Student: A glutamate on one of the target's helices meets all three binding loops of this nanobody. The target is a VRR-NUC domain-containing protein from unclassified Caudoviricetes.

Target sequence: MKLTLKTCLARADELGIEIYGDIKKRGKTNAEDGELATFHQWVVYNYPHLAPMCFHPANEWRPDNNTTSFSHYNKMISKGYMPRLADWICLGANGAPPLLIEMKKENIQESIASAKRKQHFIDQCELLHRQQSLGSVVCIALGAEAAKTAFKEYINEYGKS

Starting nanobody: QVQLQESGGGLVQPGGSLRLSCAASGFTISDYRMSWVRQAPGEGREWVSSIRSDSGTTYYADSVKGRFTIARDNVKNTLYLLMDSLKSDDTAVYYCARGGFRRNLDAFQYWGQGTQVTVSS

Computed backbone of the complex, before any changes:
Amino acid sequence: MKLTLKTCLARADELGIEIYGDIKKRGKTNAEDGELATFHQWVVYNYPHLAPMCFHPANEWRPDNNTTSFSHYNKMISKGYMPRLADWICLGANGAPPLLIEMKKENIQESIASAKRKQHFIDQCELLHRQQSLGSVVCIALGAEAAKTAFKEYINEYGKS
Amino acid sequence: QVQLQESGGGLVQPGGSLRLSCAASGFTISDYRMSWVRQAPGEGREWVSSIRSDSGTTYYADSVKGRFTIARDNVKNTLYLLMDSLKSDDTAVYYCARGGFRRNLDAFQYWGQGTQVTVSS
Repeated sequence: MKLTLKTCLARADELGIEIYGDIKKRGKTNAEDGELATFHQWVVYNYPHLAPMCFHPANEWRPDNNTTSFSHYNKMISKGYMPRLADWICLGANGAPPLLIEMKKENIQESIASAKRKQHFIDQCELLHRQQSLGSVVCIALGAEAAKTAFKEYINEYGKS
Repeated sequence: QVQLQESGGGLVQPGGSLRLSCAASGFTISDYRMSWVRQAPGEGREWVSSIRSDSGTTYYADSVKGRFTIARDNVKNTLYLLMDSLKSDDTAVYYCARGGFRRNLDAFQYWGQGTQVTVSS
């Protein structure tokens, strides 16, 4: 089975994972880390009362190439490291469900250009799907502006103080 | 207070059309995701369609895709479901609901009273 952008997006739709942003956006767009930082700073500035509930989990660790790296990875797994976990989480205040946002570049084609990144995207969607079925609010956001839109929708529905 | 009131249901022959309305009060409809959900006799509830806040992106269950159209009128604060090519399987009570970032019915916080749609030959 060959993964393409089209089949990846179709799988996300089949799994009920909403994507905020323009899936047809092309050209050079900002790095994911920069968009994540922009989004998080915007949340803290506009919703300071929610700052203690909002964070980026440290999920970017990768095994490097040697036996000690794989041994370390297995120890992290045994302690609860969750591969493919979303980049940004709001725990939810006052009984609201958690919000999980996976950040991608505005041009999603850049974010999942290789076969390896396409498979990783599918794995992320499958984890988000399981978390959604257990009560979390989940989405993929193509850049900071898309993430802001998703967050405002979440707050309008759940964020009453 | 948040209230949703559906109307427009009725008896129709297979292949027919109906337009359902949901008048919303206590909130601005364009600020929230809005959905239609149905419940056939003796069955659980089934998500039918949603429209996303601000952008107006629409989603449909596979069973109604191509036949039903969700729409809203922000001036009248009213949600619509335009149903074409109705089948007997579409017979159900149809509910308007606010909320939910997903198709999970447990996430919807406010529901209307429902309107009956009956498709019979």

How do they fit together?

Tutor: The structures and outcomes here are all computed, by assessing predicted interfaces, rather than measured. That glutamate is E153. The binder's R33, in CDR1, forms salt bridges with it and with target E18. The binder's S53, in CDR2, hydrogen-bonds to it, and F101, in CDR3, rests against it and target V137, Y154 and Y158.

Student: What does G99R do in the first round?

Tutor: The binder's G99, in CDR3, only grazes target E157. With arginine, predicted binding is greatly reduced, and the model finds no reliable pose. There may be too little room for a long side chain.

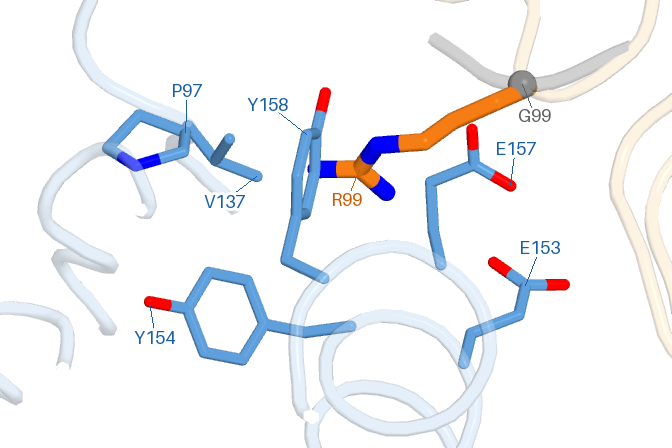
G99R is overlaid on the earlier pose, old residue in gray and new in orange, with target residues including E153, Y154, E157 and Y158 in blue. Each close-up shows one of several predicted models, with close polar atoms joined by dashes; the text counts only contacts that most of the models share.

Student: And G99H?

Tutor: Replacing that same glycine beside target E157 again ranks far lower. The placement is uncertain, and crowding could explain this result too.

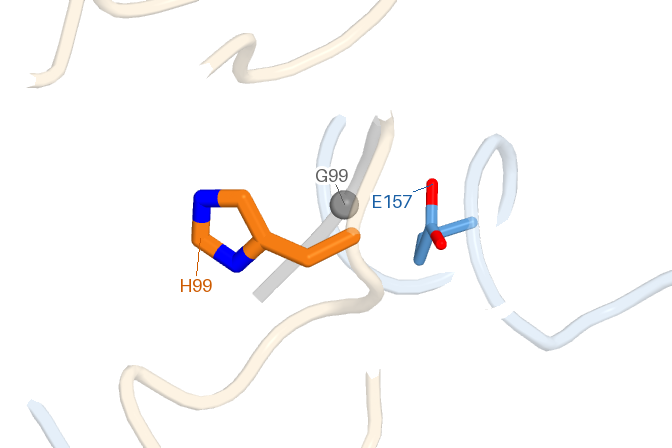
G99H is overlaid on the earlier pose near target E157.

Student: What about R33N with R102L?

Tutor: Besides its salt bridges, R33 hydrogen-bonds to target Y20, while R102, in CDR3, has no lasting contact. Computed binding goes down sharply, leaving no dependable pose. Lost charge pairing is a plausible cause, though this round cannot separate the changes.

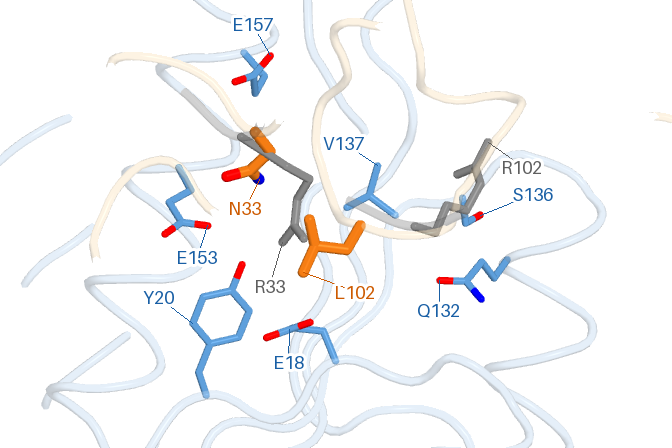
R33N and R102L appear with target residues including E18, Y20, Q132 and E153.

Student: How do Y59F and G99Y fare together?

Tutor: Y59, in CDR2, lies against target E18, and G99 skims target E157. The pair ranks lower, without a settled pose. Bulk at 99 is again a suspect, but the missing hydroxyl at 59 may contribute.

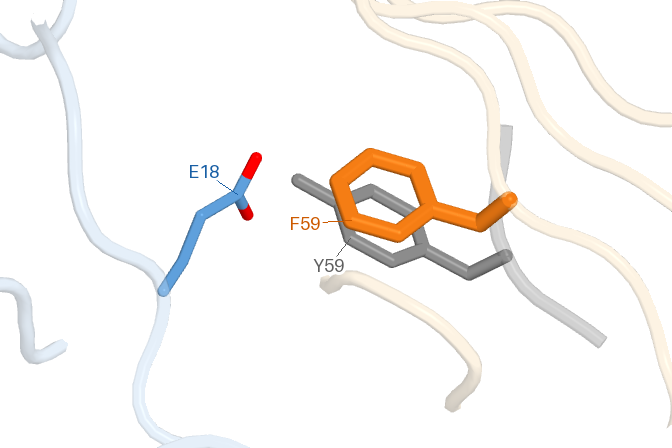
Y59F is shown beside target E18.

Student: What happens with R103G and A107G?

Tutor: Both sit in CDR3, where R103 has no stable partner and A107 brushes target Y158. Predicted binding is improved, and this becomes the baseline. G103 lightly touches target Q132, G135 and S136, as G107 does E157 and Y158. Elsewhere, binder R33 settles against target E153, Y59 hydrogen-bonds to the backbone of target I19, and N104 meets target P97. Smaller, more flexible residues may let the loop seat better, though neither change can be credited alone.

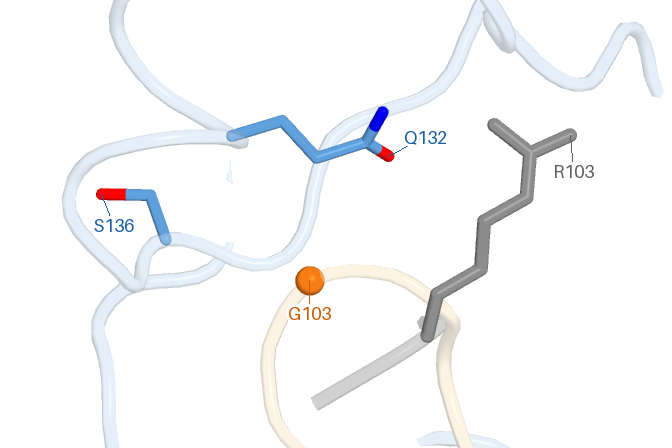
R103G appears near target Q132 and S136, with the old binder overlaid on the new pose.

Student: And F108N on that baseline?

Tutor: F108, in CDR3, leans on target E157 and hydrogen-bonds to it through its own backbone. The change is predicted to be advantageous and is carried forward. N108 only grazes E157 here, so its own contacts don't explain the gain. Binder R98 no longer lies close to target K160, which may ease repulsion between their positive charges.

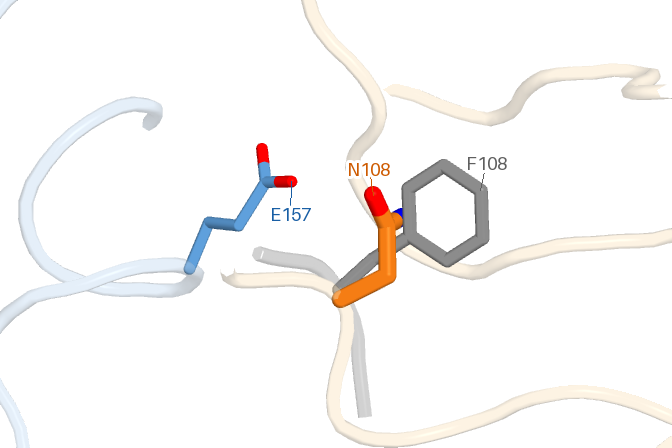
F108N is shown beside target E157.

Student: What does G100D do?

Tutor: The backbone of G100, in CDR3, hydrogen-bonds to target E157. With aspartate, the design is far less likely to bind, by the model, and has no trustworthy pose. An acid so near that glutamate is probably repelled.

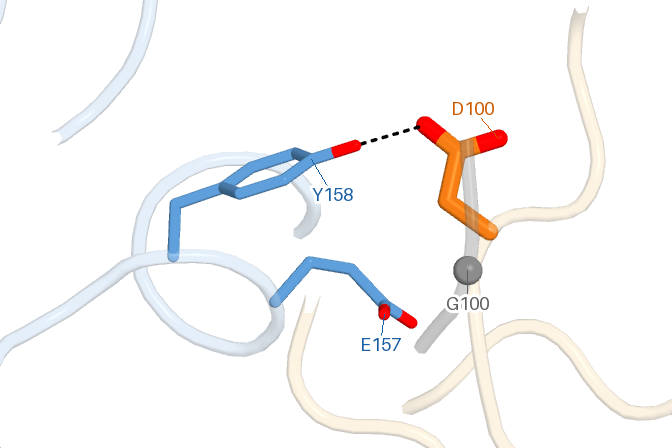
G100D appears with target E157 and Y158.

Student: What about R33N with N104L?

Tutor: R33 holds target E18, Y20 and E153. N104, in CDR3, rests on target P97 and hydrogen-bonds with target Y158 and the G135 backbone. The pair ranks far lower and cannot be placed reliably. Both changes remove polar groups in use, so either could be responsible.

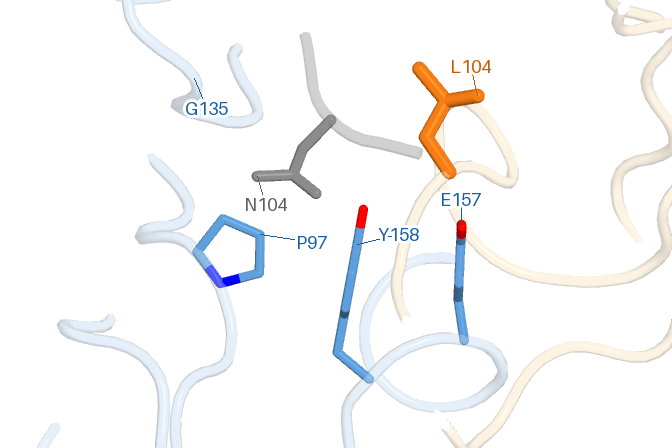
N104L is overlaid on the earlier pose near target P97, G135, E157 and Y158.

Student: And R33N alone?

Tutor: This replaces only the arginine bridging target E18 and E153. It is predicted to be severely damaging, with no convincing pose. Asparagine, short and neutral, presumably can neither span those acids nor offset their charge.

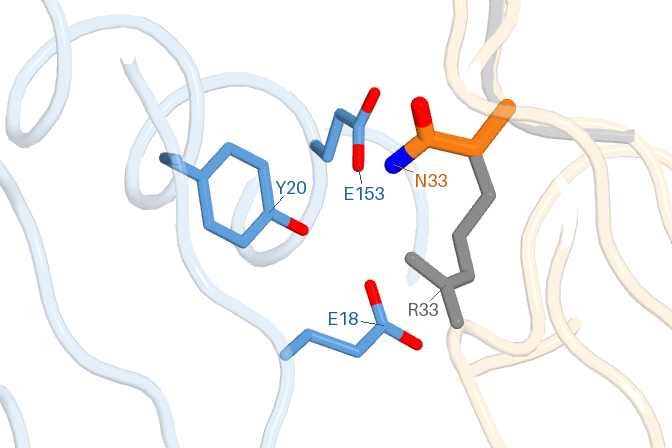
R33N is overlaid on the earlier pose near target E18, Y20 and E153.

Student: How about Y59H with N104Y?

Tutor: Y59 contacts target E18 and the I19 backbone, and N104 engages target P97, G135 and Y158. Computed binding goes down. H59 hydrogen-bonds to E18 but loses I19, and Y104 finds no lasting partner. Binder R102 leaves target Q132 for a salt bridge and hydrogen bond with target D13, which apparently fail to cover the combined losses.

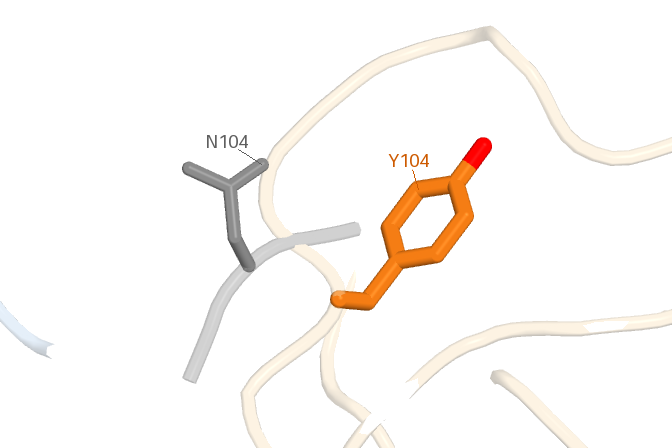
N104Y is shown with the old binder overlaid on the new pose and no target residue near enough to draw.

Student: What follows from G99N and G107R?

Tutor: Both glycines brush target E157, and G107 also skims Y158. The variant ranks lower. N99 hydrogen-bonds to E157, as does the backbone of binder Q109, and R107 reaches target G95 and P97. However, binder R33 loses its Y20 hydrogen bond and E153 salt bridge, and G100 loses its bond to E157. The added side chains may shift the binder away from more useful contacts.

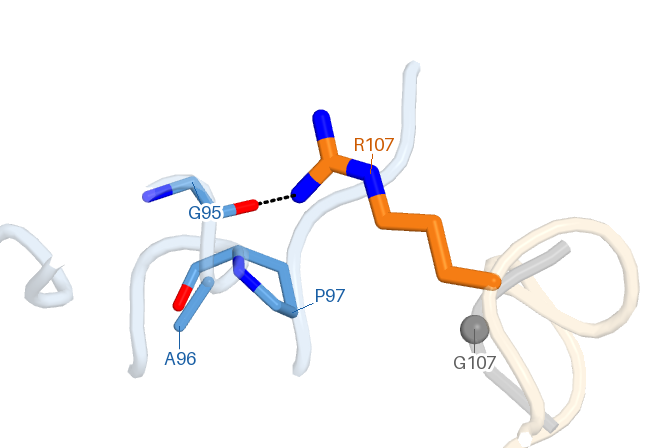
G107R appears near target G95, A96 and P97, with the old binder overlaid on the new pose.

Student: What does R52Q do?

Tutor: R52, in CDR2, forms a salt bridge with target E18, hydrogen-bonds to the I19 backbone and lies against Y20. Predicted binding is greatly improved, making this the baseline. Q52 keeps all those partners, with a hydrogen bond to E18 in place of the salt bridge. Binder S53 gains packing against target E153, and N104 adds a hydrogen bond to target Y158. Glutamine may fit more easily while avoiding extra positive charge near binder R33.

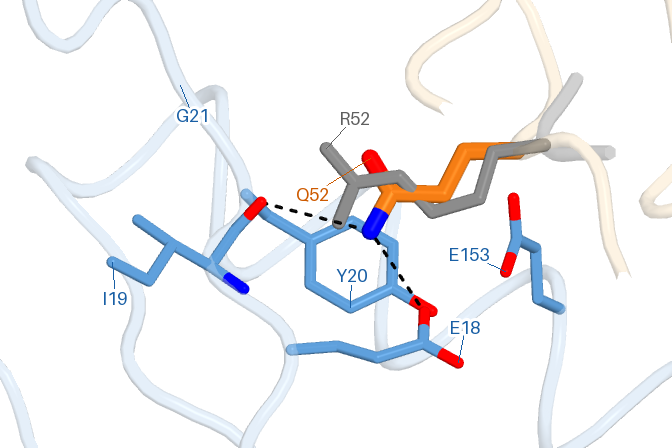
R52Q appears with target E18, I19, Y20, G21 and E153.

Student: And S53G with D54Y?

Tutor: In CDR2, S53 hydrogen-bonds to target E153 through both backbone and side chain, while D54 just reaches target T149. Computed binding goes down steeply, and no clear pose emerges. Losing the serine hydroxyl, adding a bulky ring, or both could be the cause.

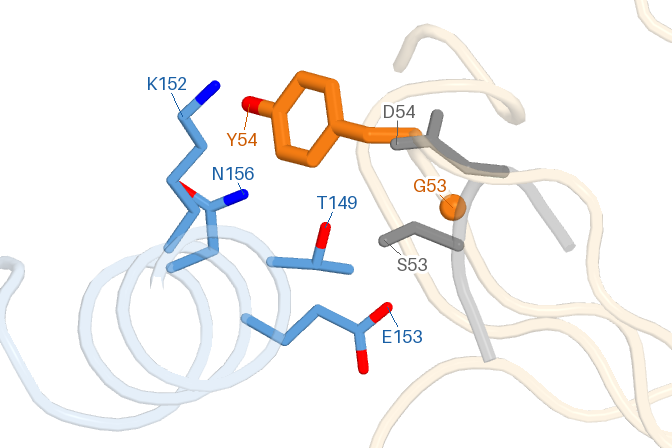
S53G and D54Y appear with target T149, K152, E153 and N156.

Student: What about F101Y?

Tutor: F101 nestles among target V137, E153, Y154, E157 and Y158. Predicted binding is essentially unchanged, so the baseline stays. Y101 still lies against V137, E157 and Y158 and hydrogen-bonds to the Y154 backbone, while binder N104 loses its backbone bond to Y158. Gains and losses seem to cancel.

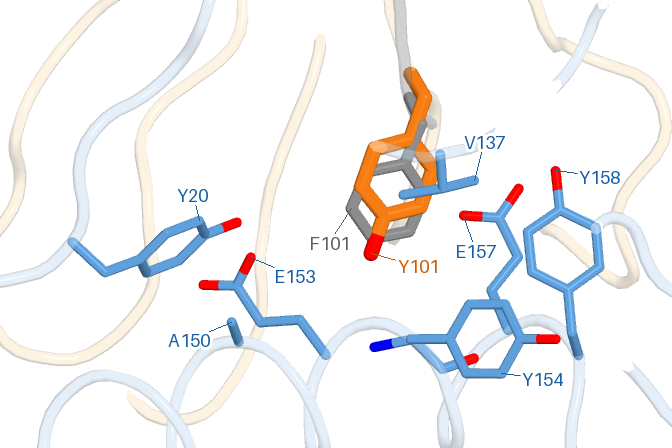
F101Y appears among target residues including V137, E153, Y154, E157 and Y158.

Student: How does Q109H fare?

Tutor: Q109, in CDR3, rests on target E157 and hydrogen-bonds to it. Histidine is predicted to be tolerated, ranking about level, and is not kept. It hardly touches E157, suggesting that the glutamine's bond adds little.

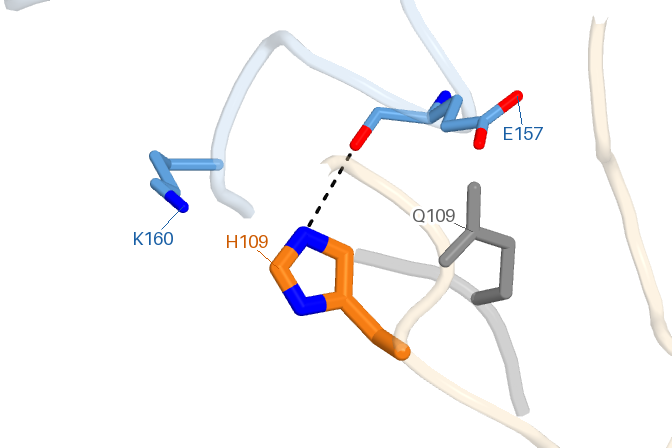
Q109H appears with target E157 and K160.

Student: And Y32S with G103L?

Tutor: Y32, in CDR1, sits against target N156, and G103 grazes target Q132 and G135. Predicted binding is reduced. S32 has no stable contact, L103 presses on target Q132 and S133, and binder N104 loses a hydrogen bond to target Y158. The cost could come from the missing ring or a displaced CDR3.

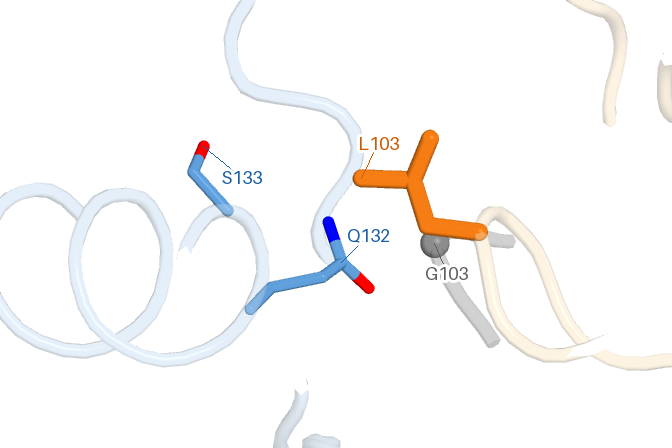
G103L appears with target Q132 and S133.

Student: What does G100A do?

Tutor: G100 offers its backbone to target E157. Alanine ranks about the same, and the baseline keeps glycine. The hydrogen bond survives, so a methyl group seems to fit, and aspartate's trouble probably lies in its charge or greater size.

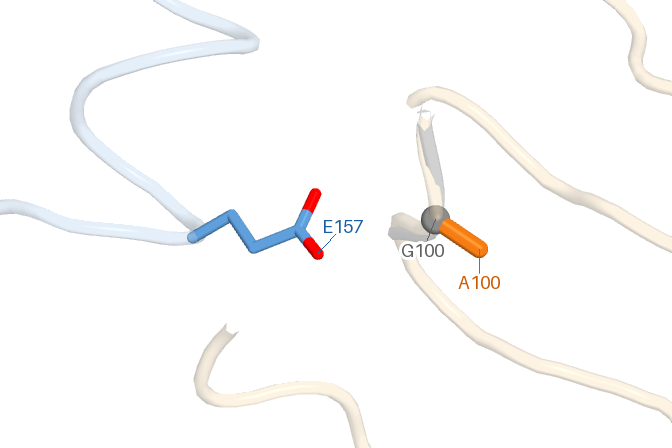
G100A is shown beside target E157.

Student: And R33H?

Tutor: R33 pairs with target E18 and E153 and hydrogen-bonds to Y20. Histidine makes the design less likely to bind, by the model. It touches both acids and hydrogen-bonds to E18, but the salt bridges and Y20 bond are gone. Binder G100 and N104 also lose hydrogen bonds to target E157 and Y158, respectively. Like asparagine, histidine probably lacks the reach and charge.

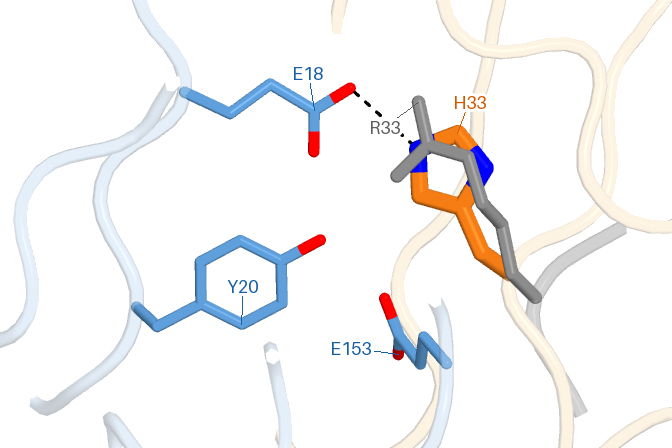
R33H appears with target E18, Y20 and E153.

Student: Which design ranks highest overall?

Tutor: The one carrying R52Q, R103G, A107G and F108N, which ranks far higher than the start and has a confidently predicted interface.

Its sequence: QVQLQESGGGLVQPGGSLRLSCAASGFTISDYRMSWVRQAPGEGREWVSSIQSDSGTTYYADSVKGRFTIARDNVKNTLYLLMDSLKSDDTAVYYCARGGFRGNLDGNQYWGQGTQVTVSS

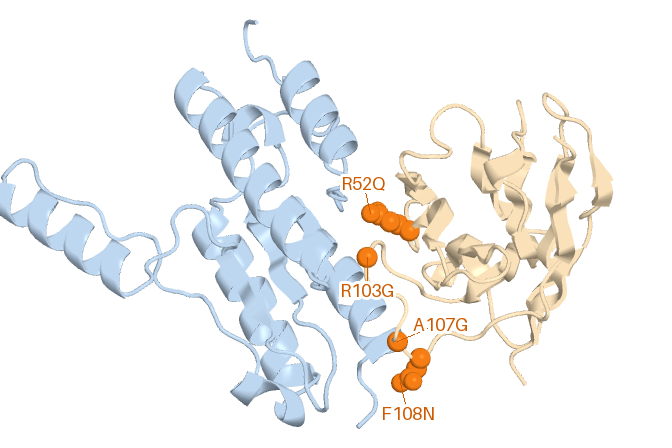
The whole final complex shows the target in pale blue and the binder in pale orange, with side chains that differ from the start as orange spheres.

Student: What does this target want from a binder?

Tutor: The predictions favor carefully placed partners for the target's acidic E18, E153 and E157. On the binder, that means arginine at 33 but neutral glutamine at 52, so more positive charge is not always better. They favor an aromatic ring at 101, with phenylalanine and tyrosine about equal, and glycine or alanine at 100. Asparagine is preferred to phenylalanine at 108, and in the final model it hydrogen-bonds to the backbone of target E157.

Binder Y32, S53, Y59, N104 and the glycines at 103 and 107 also look worth keeping, though the evidence comes from paired changes. The predictions argue against replacing glycine at 99, putting an acid at 100, or trading the arginine at 33 for something shorter.